Client: The target is the nuclear transport factor 2 family protein from Paracoccaceae: MQYSEVIAQMKRRADCLLRGDLDNLVKEYVFPFPVDLLSTRLVVCNPEDGRAMLDLQRKSLIERGVTTLHPEVTAIDLPRTGRLRIWVDWHEMAPTQDAVRVSSAVYYCSVHGGQLKFEMINYVRLSMPEMQPQFAALALSA

The starting antibody Fv is: VH: DVQLQESGPGLVKPSQSLSLTCTVTGYSDISDDNWNWIRQFPGNELEWMGYISPYDFTNYNPSLKSRISITRDTSKNQFFLQLNPVTTEDTATYYCARLDGDTGILAYWGQGTLVTVSA VL: DIKMTQSPSLMSASPGEKVTMTCSASSSVMNVYWYQQKPRSSPKPWIYLTSKLASGVPARFSGSGSGTSYSLTISSMEAEDAATYYCQQMLQLPWTFGAGTKLEIK

Modelled complex:
Amino acid sequence: MQYSEVIAQMKRRADCLLRGDLDNLVKEYVFPFPVDLLSTRLVVCNPEDGRAMLDLQRKSLIERGVTTLHPEVTAIDLPRTGRLRIWVDWHEMAPTQDAVRVSSAVYYCSVHGGQLKFEMINYVRLSMPEMQPQFAALALSA
Amino acid sequence: DVQLQESGPGLVKPSQSLSLTCTVTGYSDISDDNWNWIRQFPGNELEWMGYISPYDFTNYNPSLKSRISITRDTSKNQFFLQLNPVTTEDTATYYCARLDGDTGILAYWGQGTLVTVSA
Amino acid sequence: DIKMTQSPSLMSASPGEKVTMTCSASSSVMNVYWYQQKPRSSPKPWIYLTSKLASGVPARFSGSGSGTSYSLTISSMEAEDAATYYCQQMLQLPWTFGAGTKLEIK
């Protein structure tokens, strides 16, 4: 899978998230789906829970006035055939804020028919680290 | 229908290695699913030990630290548990199980195999 | 680790009685999963996503709850329902089970 195809899929996913097209996003996860939130490891075991967590993330972005979520792909690693790791810095663009907030994540992926399937996310930097417990609680408050 | 069968030695000495095999039948390719080991102690307490998911991604119970390894052989439709070293506290019935990714439940279990660890 | 506490550890019910057992988590979980186990048998999936019945489970069973407090209910006890029931959380690794509620027929 080419670097430009990875970037294009990450951009499409950001657009789907903000406009609320969550069903297409959920299809791209492999369950159970671990999410490392710095010191906390959560597991999303099914698509219903996956959709709920994405919707909470989307609502938080909208409440903060984010209009664009820009993915900067900083590295790609190919540890074996059919697998890759993707380092992404997510830039939150909000017209009402002076500074751009950034989250950094590592995506663990497989490739099926030219499409990425996401098997795990490791967030290595959160845009609002002081709210990490609240993000975990929001993800759990279904 | 999918069936799982555990096999391996029923008796292991302390400080040695426990090796178990889960053989999967009625399923064409185990590389596409999530496969688990669970054990049940002589007081009926259940403990999730770990899983292997597509492309050899693994997660283990921290209580087992570096003693556990889960691997697979897709050509034989088998996956394996290795626990090394063992103590008498590892005496339990060992189950293999497949997680259903649509429901999130451990949907298919083997019949279990008792492993006794004693001198 | 999230500790799952089941209560009571042992209970009895006559045919036709309503049965309720509880499962409480040491911190909030999104859903609870229930398994039925009879002697000399492996656990069987029973209730998933808190309230949904696994294939083949009789309609007299139901599950409910949210946050840290969950329950399994049998609307009318049958002799075949005598078993041990385990709850499980699958949100945070390690996945953990309750100690079980043993249900006996009177």

Consultant: All the structures and binding changes here are predicted by computer, not measured.

Client: Numbering each chain sequentially, the first trial combines heavy p.Tyr55Glu and p.Gly101Tyr. Tyr55, in CDR-H2, hydrogen-bonds to target Arg83 and His112 and touches Ser110. Gly101, in CDR-H3, grazes target Phe31 and Cys45 to Pro47. What happens?

Consultant: The pair ranks far worse than the starting design, our reference, and has no reliable predicted placement. Losing one ring or crowding in another could be responsible.

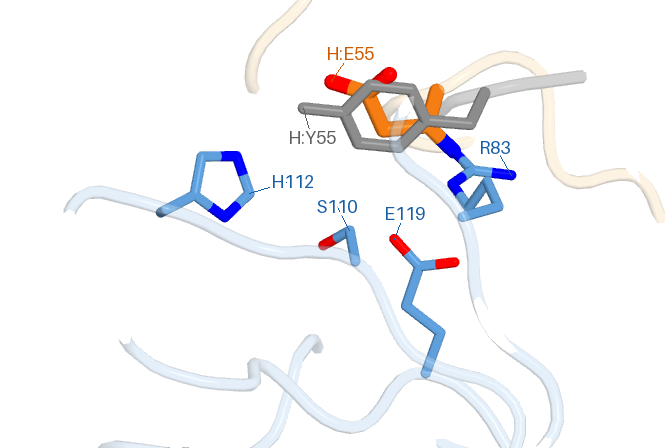
Heavy p.Tyr55Glu near target Arg83, Ser110, His112 and Glu119, with the old side chain gray, the new orange and the target blue. Dashes in these pictures mark polar contacts in a single prediction; the description keeps to bonds found in a majority of the models.

Client: And light p.Met30Leu? This CDR-L1 methionine rests against Asp49 on a target helix.

Consultant: Predicted affinity holds about level, so the reference stays. Leucine keeps Asp49 and reaches target Leu138, while heavy Tyr51 and Tyr55 shed some contacts. A similarly sized hydrophobic residue seems interchangeable here.

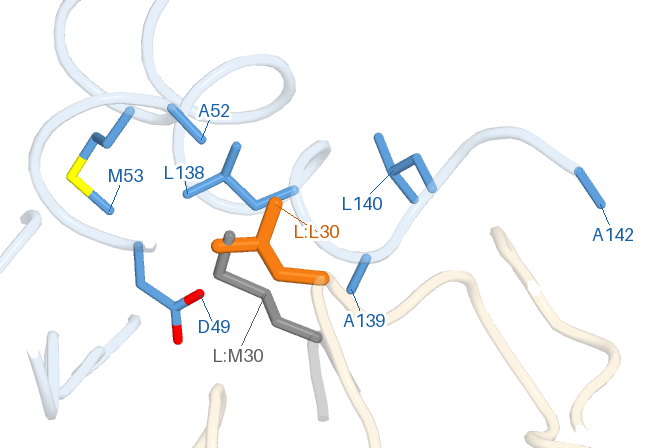
Light p.Met30Leu near target Asp49, Ala52, Met53 and Leu138.

Client: What about heavy p.Tyr51Arg, where the CDR-H2 ring lies against Pro32 in a target loop?

Consultant: It comes out behind in the prediction, with its placement uncertain. A charged side chain is probably a poorer partner for proline than an aromatic face.

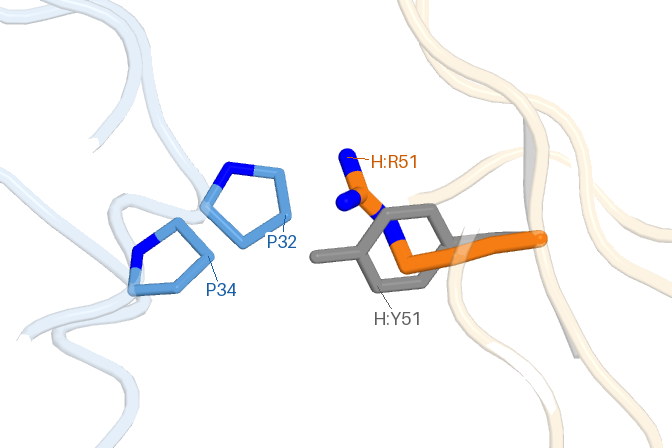
Heavy p.Tyr51Arg overlaid on the reference pose, near target Pro32 and Pro34.

Client: Take heavy p.Gly101Ala with light p.Leu91Glu. Gly101 skims the target's Cys45 loop, and Leu91, in CDR-L3, forms a backbone hydrogen bond with target Val43.

Consultant: Predicted affinity falls sharply, and no dependable complex emerges. Glutamate could in principle keep that bond, but its charge may suit the hydrophobic surroundings poorly. The alanine could also be at fault.

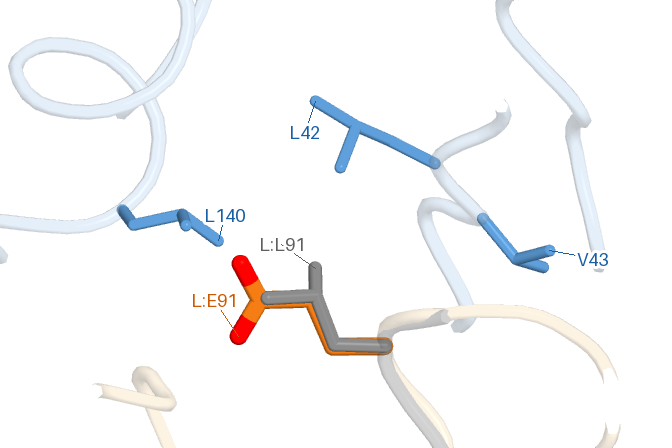
Light p.Leu91Glu overlaid on the reference pose, near target Leu42, Val43 and Leu140.

Client: Suppose light p.Leu91Glu, at that same backbone link, accompanies light p.Tyr33Trp. Tyr33, in CDR-L1, hydrogen-bonds to target Asn46.

Consultant: This ranks far worse too, again without a trustworthy pose. Suspicion falls on the shared glutamate, though it is never tested alone and tryptophan adds bulk.

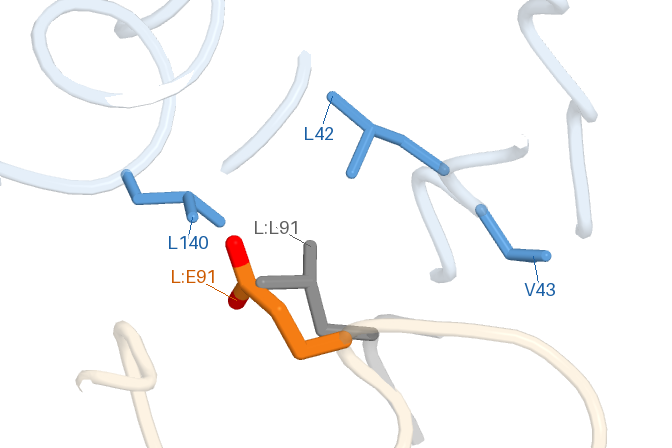
Light p.Leu91Glu overlaid on the reference pose, beside target Leu42, Val43 and Leu140.

Client: How does light p.Met30Tyr fare, replacing the methionine against target Asp49?

Consultant: It comes out far behind in the prediction, and its position on the target is unclear. Since leucine is tolerated, the broad, rigid ring may not fit beside the helix.

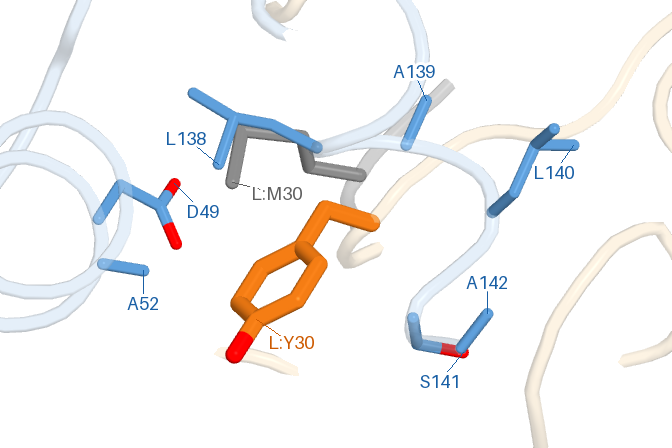
Light p.Met30Tyr near target Asp49, Ala52 and Leu138.

Client: And light p.Trp95Asn? This CDR-L3 tryptophan touches target Pro32, Val43 and Cys45.

Consultant: Predicted affinity falls steeply, with no convincing pose. Small, polar asparagine presumably cannot cover that nonpolar patch.

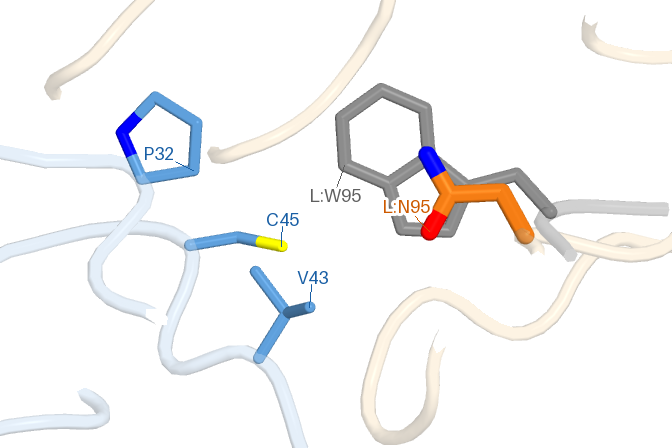
Light p.Trp95Asn near target Pro32, Val43 and Cys45.

Client: What does heavy p.Asn34Phe do? The asparagine, in CDR-H1, sits against target Pro32.

Consultant: It ranks far better and becomes the reference. Phenylalanine meets both Pro32 and Pro34, and aromatic faces suit proline rings, which likely explains the gain. Nearby, heavy Asp32 forms a salt bridge with target Arg83. Heavy Tyr51 leaves Pro32, and heavy Tyr55 trades target Ser110 and His112 for Tyr108 and the Cys109 backbone.

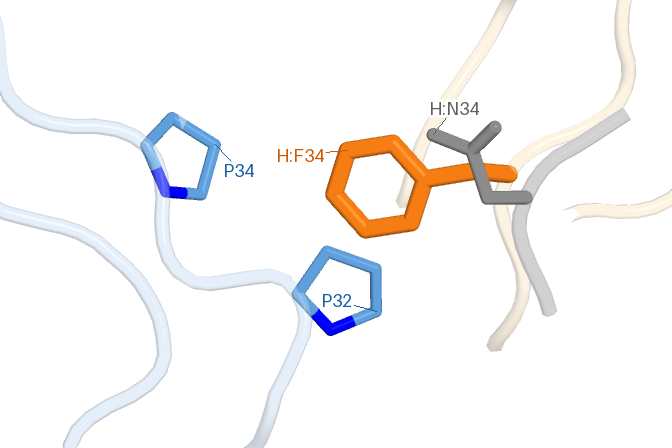
Heavy p.Asn34Phe near target Pro32 and Pro34, with the earlier binder overlaid on the new pose.

Client: Consider heavy p.Phe57Leu with light p.Leu49Phe. Phe57, in CDR-H2, now lies on target strand residues Tyr108 and Met120. Leu49, in CDR-L2, touches target Asn46.

Consultant: The pair ranks worse. Leu57 keeps both partners and Phe49 adds target Glu48, but light Lys52 loses its salt bridge to Glu48. That loss or the smaller side chain at heavy 57 could account for it.

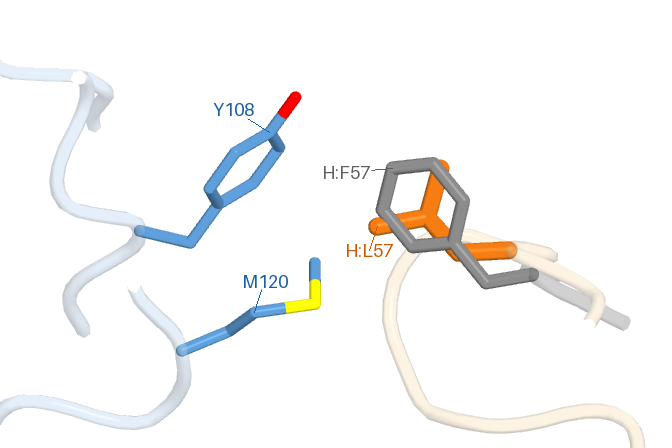
Heavy p.Phe57Leu near target Tyr108 and Met120.

Client: What about light p.Leu93Val? This CDR-L3 leucine bonds backbone to backbone with target Arg41 and leans on Arg41 and Val43.

Consultant: Predicted affinity falls. The backbone bond survives but the side-chain packing goes, suggesting valine is too short.

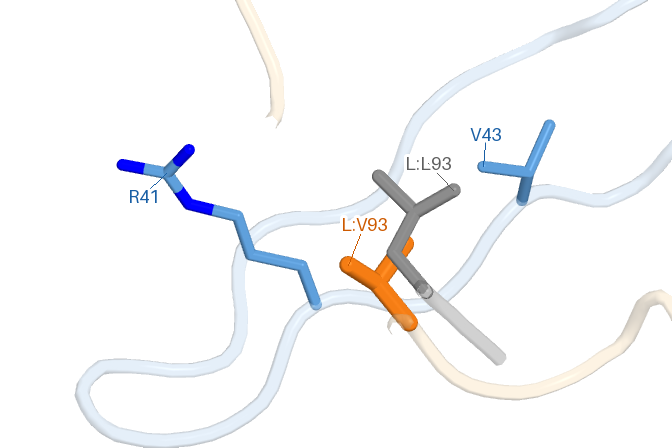
Light p.Leu93Val near target Arg41 and Val43.

Client: And heavy p.Leu99Phe with light p.Met30Arg? Leu99, in CDR-H3, touches target Pro32, while Met30 meets target Asp49 and Met53.

Consultant: They come out far behind in the prediction. Phe99 adds target Cys45, and Arg30 forms a salt bridge with Asp49 but abandons Met53. Light Gln92 also leaves target Thr40, and heavy Arg72 approaches the like-charged target Arg80. Lost packing and repulsion may outweigh the additions, though neither change can be singled out.

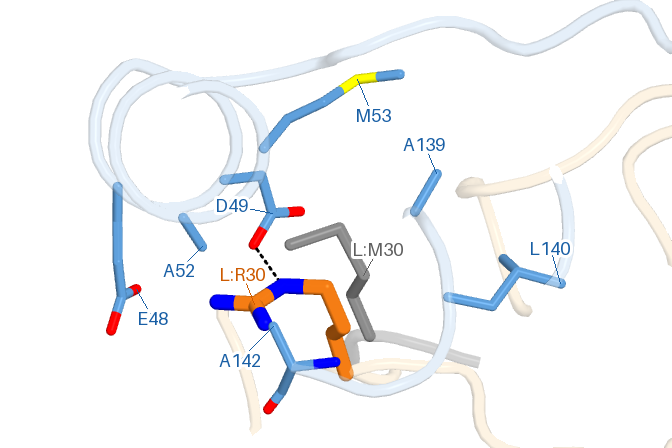
Light p.Met30Arg near target Glu48, Asp49, Ala52 and Met53.

Client: How about heavy p.Asn59Leu, where the CDR-H2 asparagine hydrogen-bonds to target Arg41?

Consultant: That ranks far worse. Leucine touches target Pro34 and Arg41 but cannot make the bond, so the arginine appears to need a polar partner.

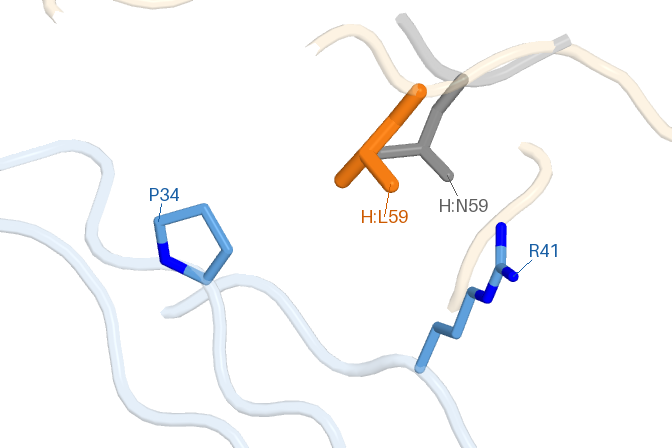
Heavy p.Asn59Leu near target Pro34 and Arg41.

Client: And light p.Tyr33Thr, replacing the tyrosine that hydrogen-bonds to target Asn46?

Consultant: Predicted affinity rises, making this the reference. Threonine has no persistent target contact, and heavy Tyr55 loses its bond to target Cys109, so the contacts don't explain the gain. Relief of crowding is one possibility.

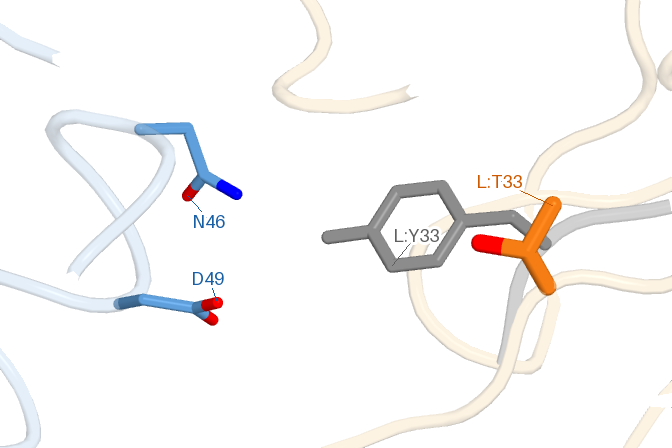
Light p.Tyr33Thr near target Asn46 and Asp49.

Client: Take light p.Leu49Trp with light p.Leu93Val. Leu49 now just brushes target Asn46, Glu48 and Asp49, while Leu93 still holds target Arg41 and Val43.

Consultant: This comes out far behind in the prediction. Trp49 settles against Asn46, and Val93 keeps Arg41 but loses Val43. The salt bridge from light Lys52 to target Glu48 disappears, as do heavy Tyr55's hydrogen bonds. Valine already ranks worse alone, and a ring at light 49 may add to that by disturbing the bridge.

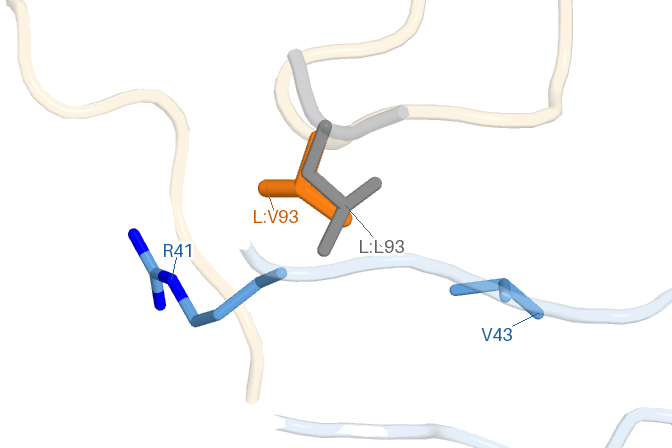
Light p.Leu93Val beside target Arg41 and Val43.

Client: What about heavy p.Tyr55Lys with light p.Met30Leu? Tyr55 now lies against target Arg83 and hydrogen-bonds to it and Glu119. Met30 touches target Asp49, Ala52 and Met53.

Consultant: The pair ranks better, and both changes enter the reference. Leu30 keeps Asp49 and Met53. Lys55 lies along Arg83 despite their like charges and without the hydrogen bonds, while heavy Phe57 gains contact with Arg83. That packing might help, but the cause is unclear. Leucine alone is neutral in an earlier background, which doesn't prove lysine deserves the credit.

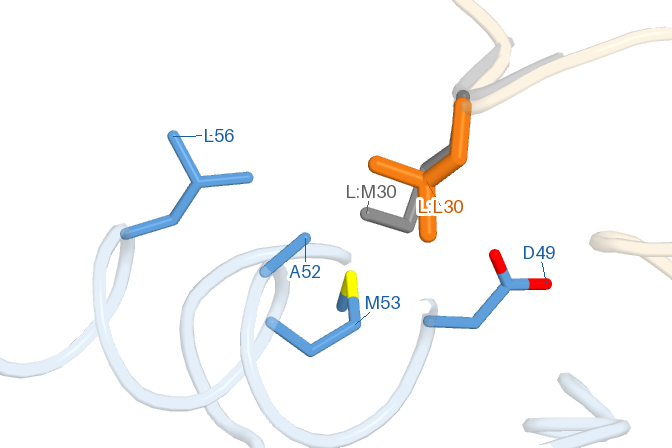
Light p.Met30Leu near target Asp49, Ala52, Met53 and Leu56.

Client: And heavy p.Phe57Thr with heavy p.Gly104Ser? Phe57 covers target Arg83, Tyr108 and Met120. Gly104, in CDR-H3, lightly touches target Cys45 and Asn46.

Consultant: Predicted affinity falls a long way. Ser104 hydrogen-bonds to Asn46 and the Cys45 backbone, but Thr57 loses steady contact, and heavy Phe34, Tyr51 and Leu99 all give up packing. The new bonds probably cannot repay the lost nonpolar contact, though serine may itself shift the fit.

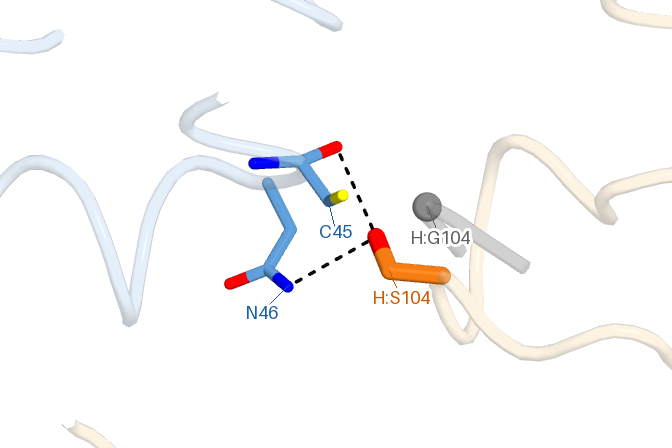
Heavy p.Gly104Ser near target Cys45 and Asn46.

Client: How do heavy p.Tyr51Leu and p.Phe57Met fare? Tyr51 now touches target Val43, and Phe57 spans the same strand surface.

Consultant: They rank far worse. Leu51 makes no lasting contact, and Met57 retains only target Met120. Heavy Asn59 loses its bond to target Arg41, and light Leu91 its bond to target Val43. Removing both rings seems to loosen the surrounding interface.

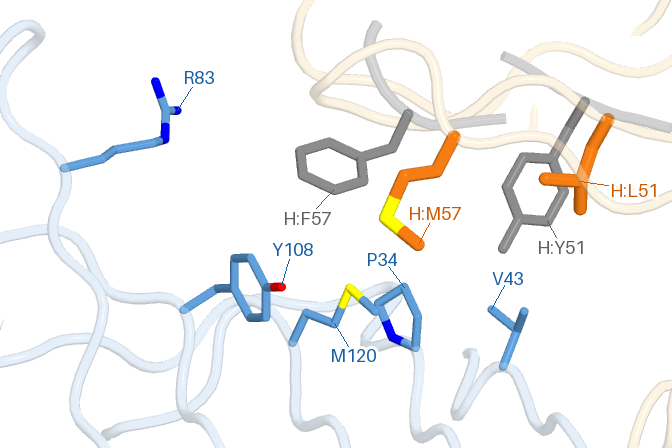
Heavy p.Phe57Met and p.Tyr51Leu near target Pro34, Val43, Arg83, Tyr108 and Met120.

Client: Which design is best overall?

Consultant: The one carrying heavy p.Asn34Phe and p.Tyr55Lys with light p.Met30Leu and p.Tyr33Thr. It ranks far better than the start, with a confidently predicted interface: VH: DVQLQESGPGLVKPSQSLSLTCTVTGYSDISDDFWNWIRQFPGNELEWMGYISPKDFTNYNPSLKSRISITRDTSKNQFFLQLNPVTTEDTATYYCARLDGDTGILAYWGQGTLVTVSA VL: DIKMTQSPSLMSASPGEKVTMTCSASSSVLNVTWYQQKPRSSPKPWIYLTSKLASGVPARFSGSGSGTSYSLTISSMEAEDAATYYCQQMLQLPWTFGAGTKLEIK

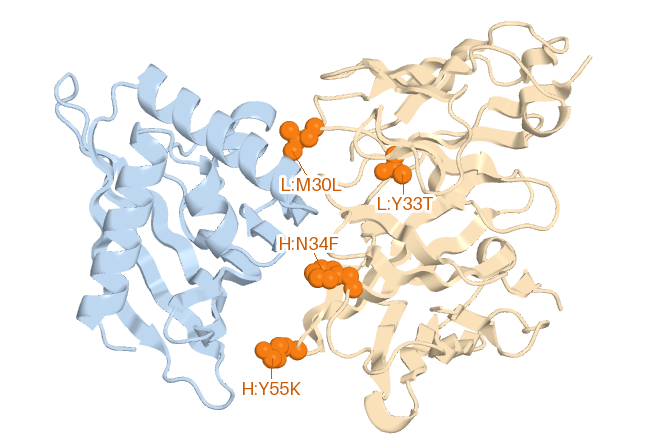
The final complex, with the target pale blue, the binder pale orange and side chains differing from the start as orange spheres.

Client: So what does this target want from a binder?

Consultant: The predictions favor aromatic cover for its nonpolar patches: heavy Phe34 on target Pro32 and Pro34, heavy Tyr51 and light Trp95 at target Val43, and heavy Phe57 over target Arg83, Tyr108 and Met120. The evidence for Phe57 comes only from paired changes.

Along the target's Arg41 to Val43 strand, they favor the backbone bonds from light 91 and 93, leucine's reach at light 93, and a polar partner for Arg41 at heavy 59. Beside the target helix, light 30 suits leucine or methionine, and the best design keeps light Asn31 bonded to Asp49 and light Lys52 paired with Glu48. Light 33 does better with threonine than tyrosine, and heavy 55 accommodates lysine.

The predictions argue against arginine at heavy 51, leucine at heavy 59, tyrosine at light 30, valine at light 93 and asparagine at light 95. More tentatively, since these appear only in pairs, avoid glutamate at light 91, rings at light 49 and replacing the glycines at heavy 101 and 104. A new hydrogen bond or salt bridge is no guarantee of a predicted gain when existing packing is lost.